Substitutions in a minibinder against Hydra dUTPase

The target is deoxyuridine 5'-triphosphate nucleotidohydrolase (dUTPase) from Hydra vulgaris.

Target sequence: MKTVKIIDTKGWSLYATKGSAAFDLRSTERKVILPYQRILISTGVFISEMDRDLQGWITSKSGLAIQNGITVLNSPGIIDSDYRDEIYVILYSSSIETYIVTVGQSIAQMTFVPFFLQKEFHGL

Starting minibinder, 63 residues: GWILIIGREIYEDEDGEEIIVLEVTIFIDENGDVTVNVKVKDLSEEEFKKLRFKRLEIDITIN

Co-folded model of the target and the binder:
């Protein structure tokens, strides 16, 4: 049994995806992304507790990637189980066009992944 | 396994006391079937207008 506790200061995250613990990460701010620019996006989301054998993964949204050239630069962005600061998303534009992120726009998603097969040895 | 998600919307009243206004429980069983329960605090519109949103707390349990 594994647990994670999340604080969402905007209250946007109640819509869970069927069959997973995935969360949309949404921008708290309006941001302009110039061609080939990388930029840091505030989400207002914090991990308040996470089991040591879990980690968070931050990944791109496929629609933004294919249609707008917007990806999470360090995908999968790893959130260690002891990370307690605000979760930020690093976005990158591969487009020759300027892109505008709006407030409340979903710009990434976060899932929780079991950490290692090595943890199974402790149960033997 | 199964997944249990409990979300709580926390508000603050005029005295600074924190109140759970909404609690959503989502249970996903081993077959992927989803059960949702919603509890809403019994407040009048006037009482709710005096509250200020503070945060959403989400507890996820995975088995």

Every structure and binding effect described here is a computed prediction rather than a measurement.

The first variant, R55V/I60Y, is less likely to bind than the starting design, by the model. Both positions lie in binder strand 4, where R55 rests against target I7, and I60 makes a backbone hydrogen bond with target V4 while contacting V4, F23 and F112. The variant cannot be placed reliably on the target, so its contacts are unknown. Tyrosine may be too large or polar for that hydrophobic patch, though either substitution could be responsible. The starting design remains the incumbent, the best design so far.

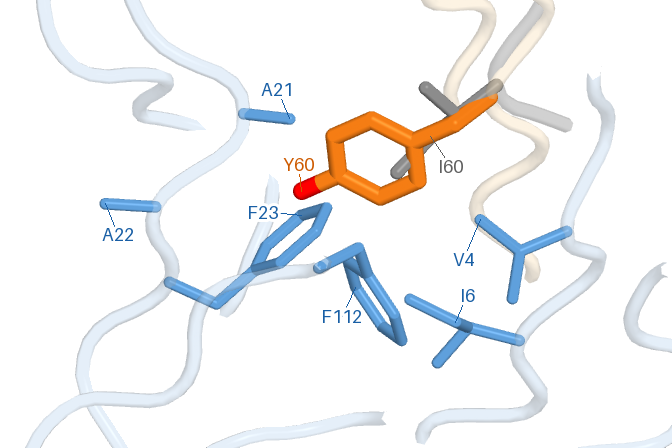
I60Y laid onto the earlier design's pose, with the old side chain gray, the new one orange, and target V4, I6, A21, A22, F23 and F112 blue. Throughout, dashed lines are the polar contacts of just the one model drawn; the discussion ignores those that don't recur across predictions.

With F53E/T61W, predicted affinity falls. In the incumbent's strand 4, F53 lies against the target loop at T9, K10 and G11, and T61 meets target M1 and T3. Again the model finds no dependable arrangement for the complex. Trading a flat ring for a charge could loosen the loop contact, and tryptophan could crowd the target's N-terminus, but the two effects cannot be separated.

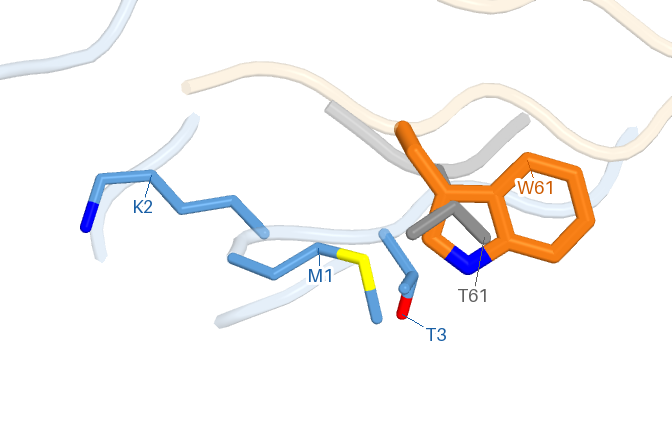
T61W beside target M1, K2 and T3.

I62M leaves predicted affinity about where it was. Near the end of binder strand 4, I62 forms a backbone hydrogen bond with target K2. Methionine keeps that bond and also leans against K2, with no evident benefit. This suggests that the position contributes mainly through its backbone, and isoleucine stays.

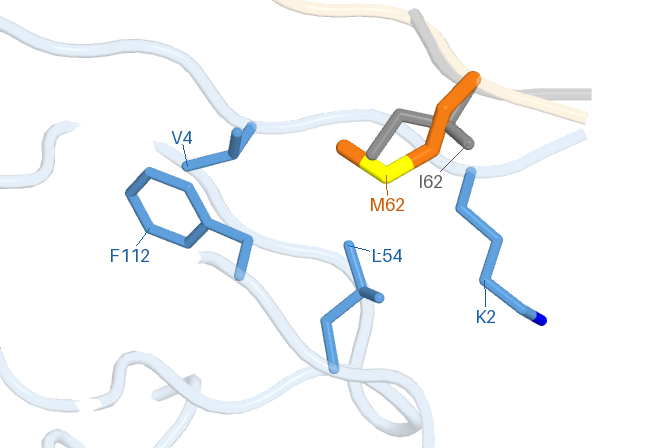
I62M with target K2, V4, L54 and F112.

The E9Y variant is predicted to bind much more tightly. In binder strand 1, glutamate has no persistent contact with the target, whereas tyrosine reaches target G11 and L14. An aromatic ring plausibly suits this loop because it can lie close to glycine's exposed backbone and cover part of the leucine. Elsewhere, binder I26 gains contact with target A16, while binder L56 and E57 lose theirs with target S13 and I7, respectively. This variant becomes the incumbent.

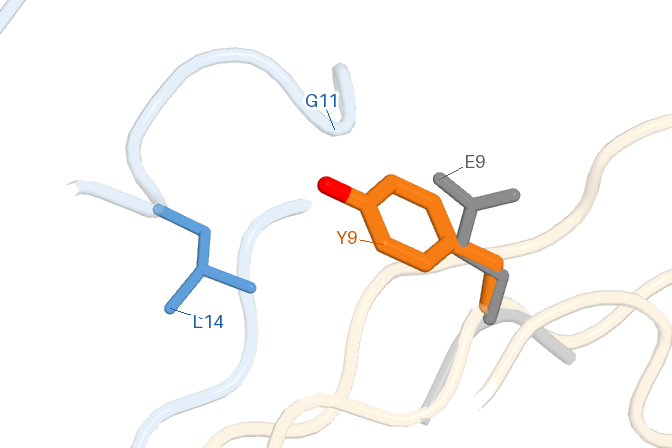
E9Y beside target G11 and L14.

I20P is expected to make little difference. Neither side chain at this strand 2 position engages the target. Binder I26 shifts from target A16 to T17, and binder E57 regains target I7. Proline often disrupts strands because it lacks a backbone amide hydrogen, but no net cost appears here. The substitution is not kept.

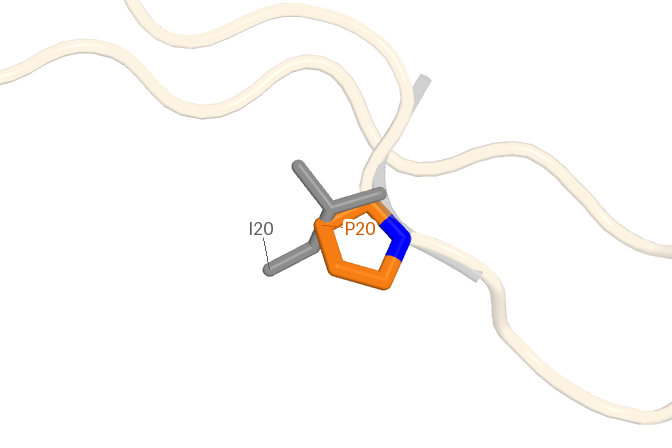
I20P, with no target residue near enough to draw.

F53L/D59E lowers predicted affinity. Where binder F53 covers target T9, K10 and G11, leucine only grazes the latter two. At binder position 59, also in strand 4, glutamate contacts target K5 just as aspartate does. The thinner coverage of the loop is the likelier cause, although this pair alone cannot establish that.

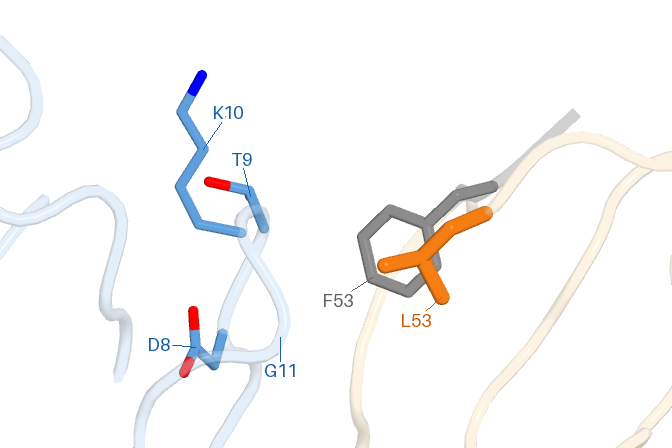
F53L beside target D8, T9, K10 and G11.

For F53H/I60F, the model predicts much weaker binding. Histidine at binder position 53, smaller and more polar than phenylalanine, makes only glancing contact with target T9, K10 and G11. Binder F60 retains the backbone bond to target V4 and the contacts with V4 and F112, and adds target F23, which I60 does not engage in this incumbent. Binder I26 loses target A16. A looser hold on the loop, crowding at position 60, or both could account for the drop.

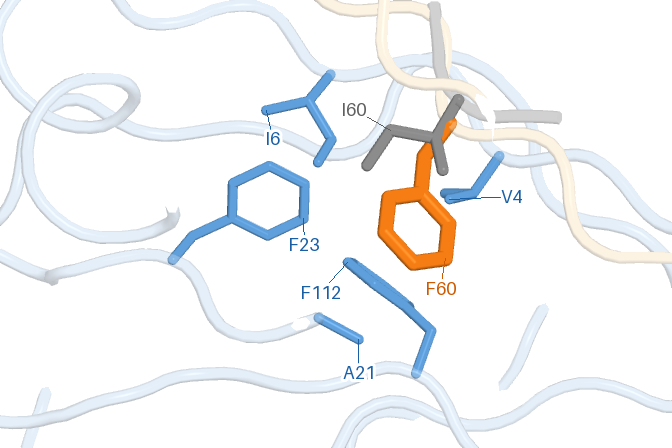
I60F among target V4, I6, A21, F23 and F112.

L56K/D59L is expected to hurt considerably. In binder strand 4, L56 makes a backbone hydrogen bond with target D8 and sits against D8 and G11. Lysine keeps the bond and the G11 contact but gives up the packing against D8, and it hydrogen bonds to target S13, including its backbone. Binder L59 still meets target K5. Farther off, binder I5 and E57 pick up target Y15 and I7, and binder I26 loses target A16. One reading is that the new hydrogen bonds fail to repay the cost of partly burying a charge.

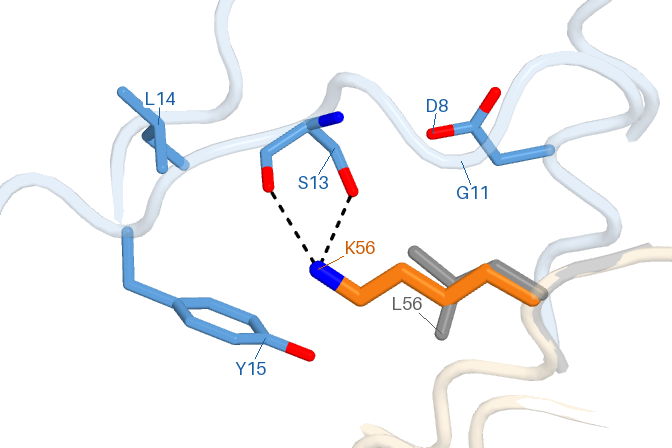
L56K with target D8, G11, S13, L14 and Y15.

By the model, L56F/E57D is far less likely to bind. In the incumbent, L56 fits against target D8 and G11, while its neighbor E57 only brushes target I6. The variant yields no trustworthy complex to compare. A phenyl ring may be too bulky at position 56, and aspartate is generally a poorer strand former than glutamate, so either could disturb the pairing with the target.

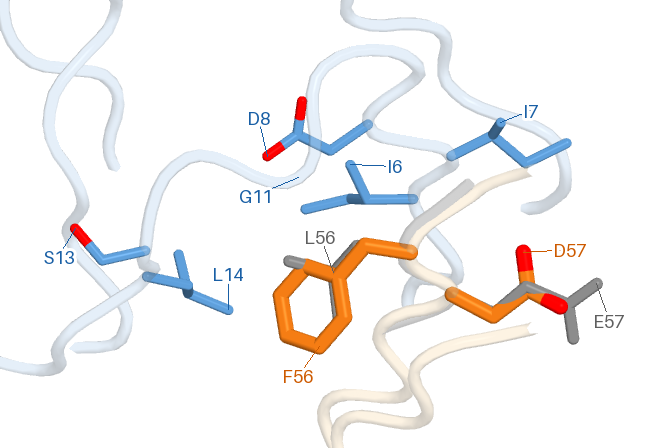
L56F/E57D with target I6, I7, D8, G11, S13 and L14.

V24M/I58L is predicted to bind more weakly. In binder strand 2, methionine touches target L14 as valine does. In strand 4, L58 preserves isoleucine's backbone bond and packing with target I6, and also reaches target L14. These contacts do not explain the loss. Both substitutions remove beta-branched side chains, which favor extended strands, so the cost may lie in the binder's own sheet.

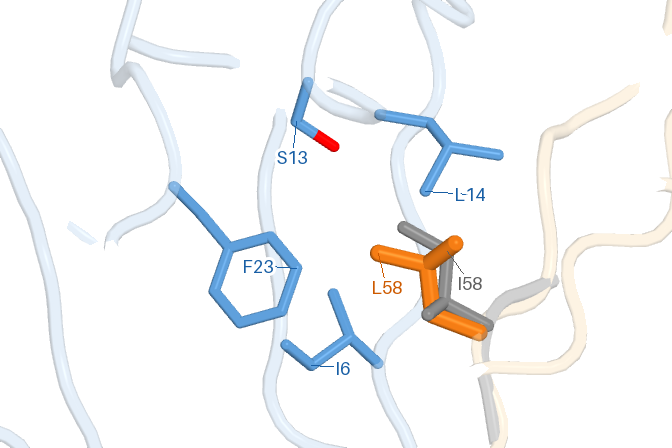
I58L among target I6, S13, L14 and F23.

With E23K/D59I, predicted affinity rises. Binder position 23, in strand 2, has no lasting target contact before or after. I59 lies against target K5, as aspartate does, and binder E57 recovers its contact with target I7. An acid might seem the natural partner for lysine, but isoleucine can pack along lysine's hydrocarbon stem and is much more at home in a strand. Both substitutions enter the incumbent, though this comparison cannot divide the credit.

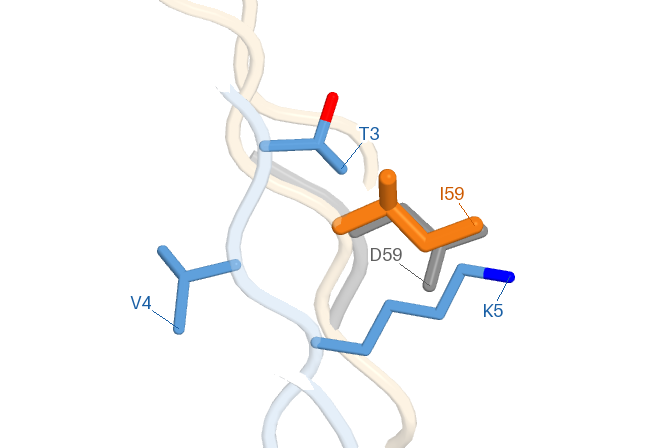
D59I beside target T3, V4 and K5.

The reversion I59D sharply reduces predicted affinity. Aspartate still touches target K5, but the contact between binder E57 and target I7 disappears again. Because binder K23 stays in place, this variant isolates position 59 and shows that isoleucine matters in its own right, perhaps by steadying the strand that pairs with the target.

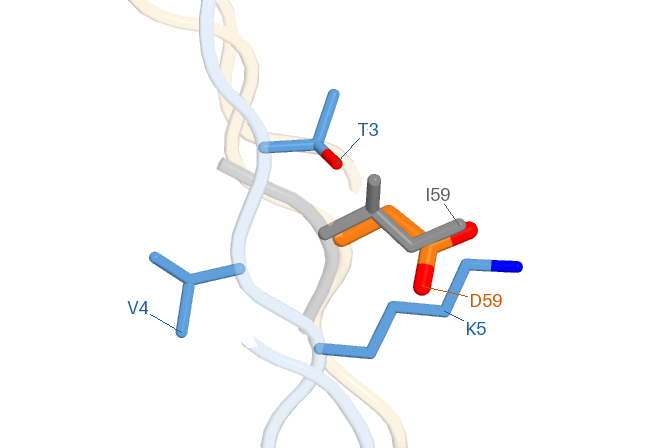
I59D beside target T3, V4 and K5.

I28F/I59E makes binding less likely in the model. In binder strand 2, I28 skims target G19 and S20, and phenylalanine settles more fully against S20 and A21. Binder E59 keeps contact with target K5, but binder E57 loses target I7, just as with aspartate at 59. That parallel points to the loss of I59, leaving the value of F28 unresolved.

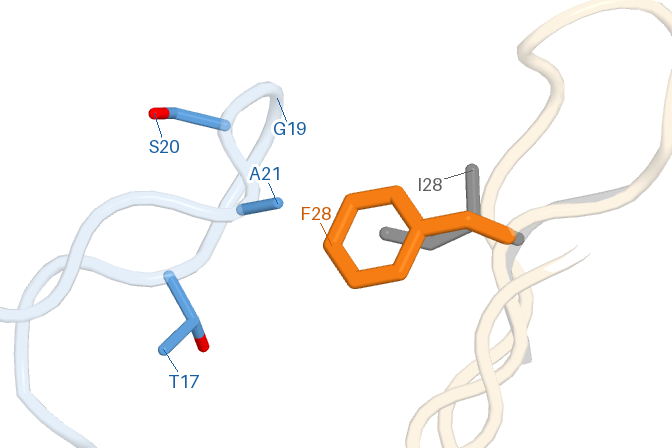
I28F with target T17, G19, S20 and A21.

Predicted affinity falls steeply with L56V. Valine preserves the backbone bond to target D8 and the contact with G11, but no longer packs against D8. Binder Y9 also trades target G11 for L14. Valine favors strands, so its shorter reach is the more plausible problem. Together with the paired lysine and phenylalanine variants, this suggests a site suited to a nonpolar side chain of leucine's size and shape.

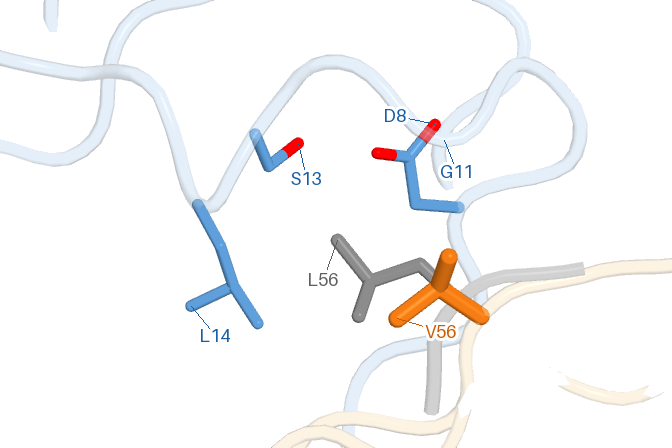
L56V with target D8, G11, S13 and L14.

I20P/N37D is predicted to bind about as well as the incumbent. These binder positions, in strands 2 and 3, make no sustained contact with the target in either form, which is consistent with a neutral result. Neither substitution is carried forward from this variant.

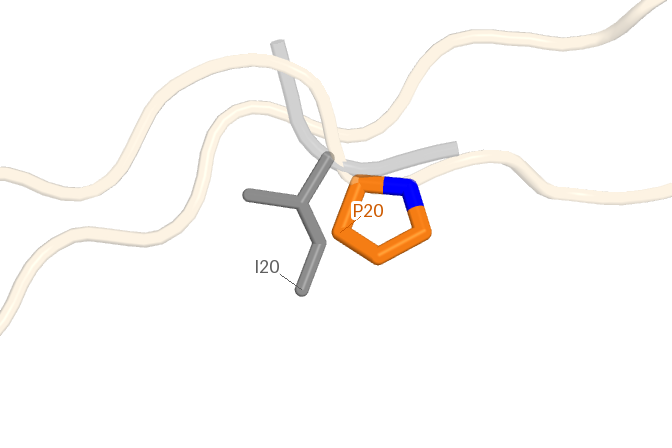
I20P in close-up, with no target residue within drawing range.

G7A/E18D is expected to hurt binding. In binder strand 1, G7 hardly reaches target L14, and alanine's methyl group makes a fuller contact there. However, binder Y9 loses target G11, and binder I58 stops packing against target I6. Binder position 18, in strand 2, stays out of the interface. The methyl may act as a wedge that displaces more useful contacts, though an effect of E18D cannot be excluded.

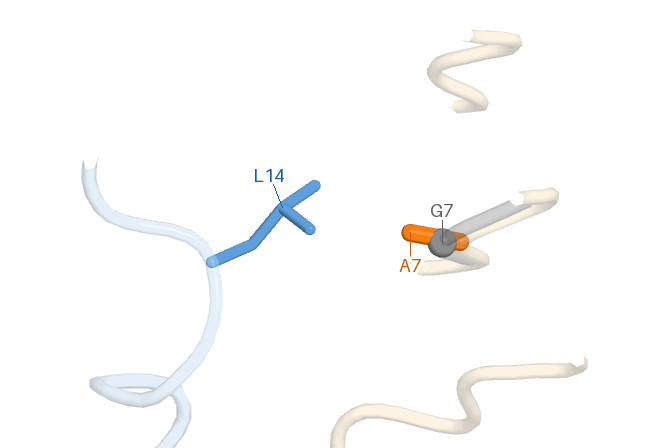
G7A beside target L14.

On its own, F53L weakens predicted binding. The incumbent's phenylalanine rests on target K10 and G11, and leucine scarcely meets either. This isolates a substitution previously paired with D59E. Hydrophobicity alone seems insufficient here, and the loop probably benefits from the broad, flat face of the ring.

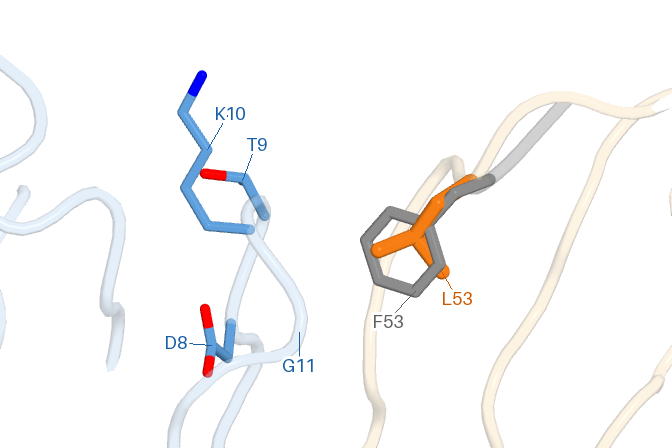
F53L with target D8, T9, K10 and G11.

The N37D/V40E variant is predicted to bind more tightly. Both positions are in binder strand 3, and neither holds a stable target contact before or after. Binder E57 loses target I7, so the contacts offer no explanation for the gain. Added negative charge or an effect on the binder's fold might contribute. The neutral result for I20P/N37D hints that V40E matters more, but it is never tested alone. Both substitutions are kept.

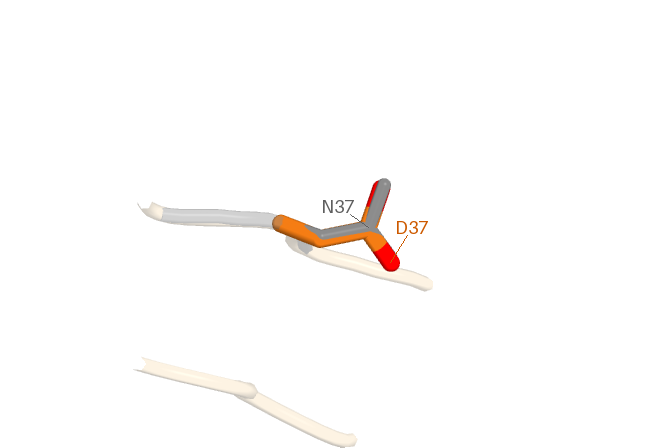
N37D, with no target residue close enough to show.

The best design overall carries E9Y/E23K/N37D/V40E/D59I. It is predicted to bind much more tightly than the starting design, and its interface is modelled with confidence.

Final sequence: GWILIIGRYIYEDEDGEEIIVLKVTIFIDENGDVTVDVKEKDLSEEEFKKLRFKRLEIIITIN

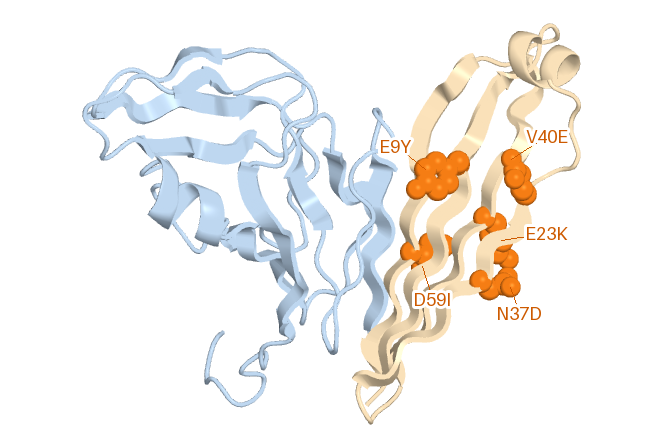
The whole final complex, with the target pale blue, the binder pale orange, and side chains that differ from the start as orange spheres.

Against this target, the predictions favor a binder strand that pairs with the target's N-terminal strand, through backbone hydrogen bonds from binder L56, I58, I60 and I62 to target D8, I6, V4 and K2, respectively. Aliphatic side chains suit this stretch: leucine at 56 against target D8 and G11, and isoleucine at 58 against target I6 and L14, at 59 against target K5, and at 60 against target V4, F23 and F112. Position 62 accepts isoleucine or methionine. Binder R55 and T61 add contacts with target I7 and with target M1 and T3.

The predictions also favor aromatic rings on the target loop around G11, supplied by binder Y9 and F53. Nonpolar binder residues extend the interface, with V24 on target L14, I26 on target L14 and A16, and I3 on target A21. Away from the contact surface, the binder pair D37/E40 is favored for reasons that remain unclear.

The clearest things to avoid, each predicted to hurt on its own, are leucine at binder position 53, valine at 56 and aspartate at 59, and glutamate at 9 is far less favorable than tyrosine. Paired variants give less certain warnings against polar residues at 53, lysine or phenylalanine at 56, glutamate at 59, aromatic rings at 60, alanine at 7, and the loss of beta branching at 24 and 58. Several of those variants add a contact while predicted affinity falls, so each new contact has to be weighed against its effect on the strand pairing and the loop packing.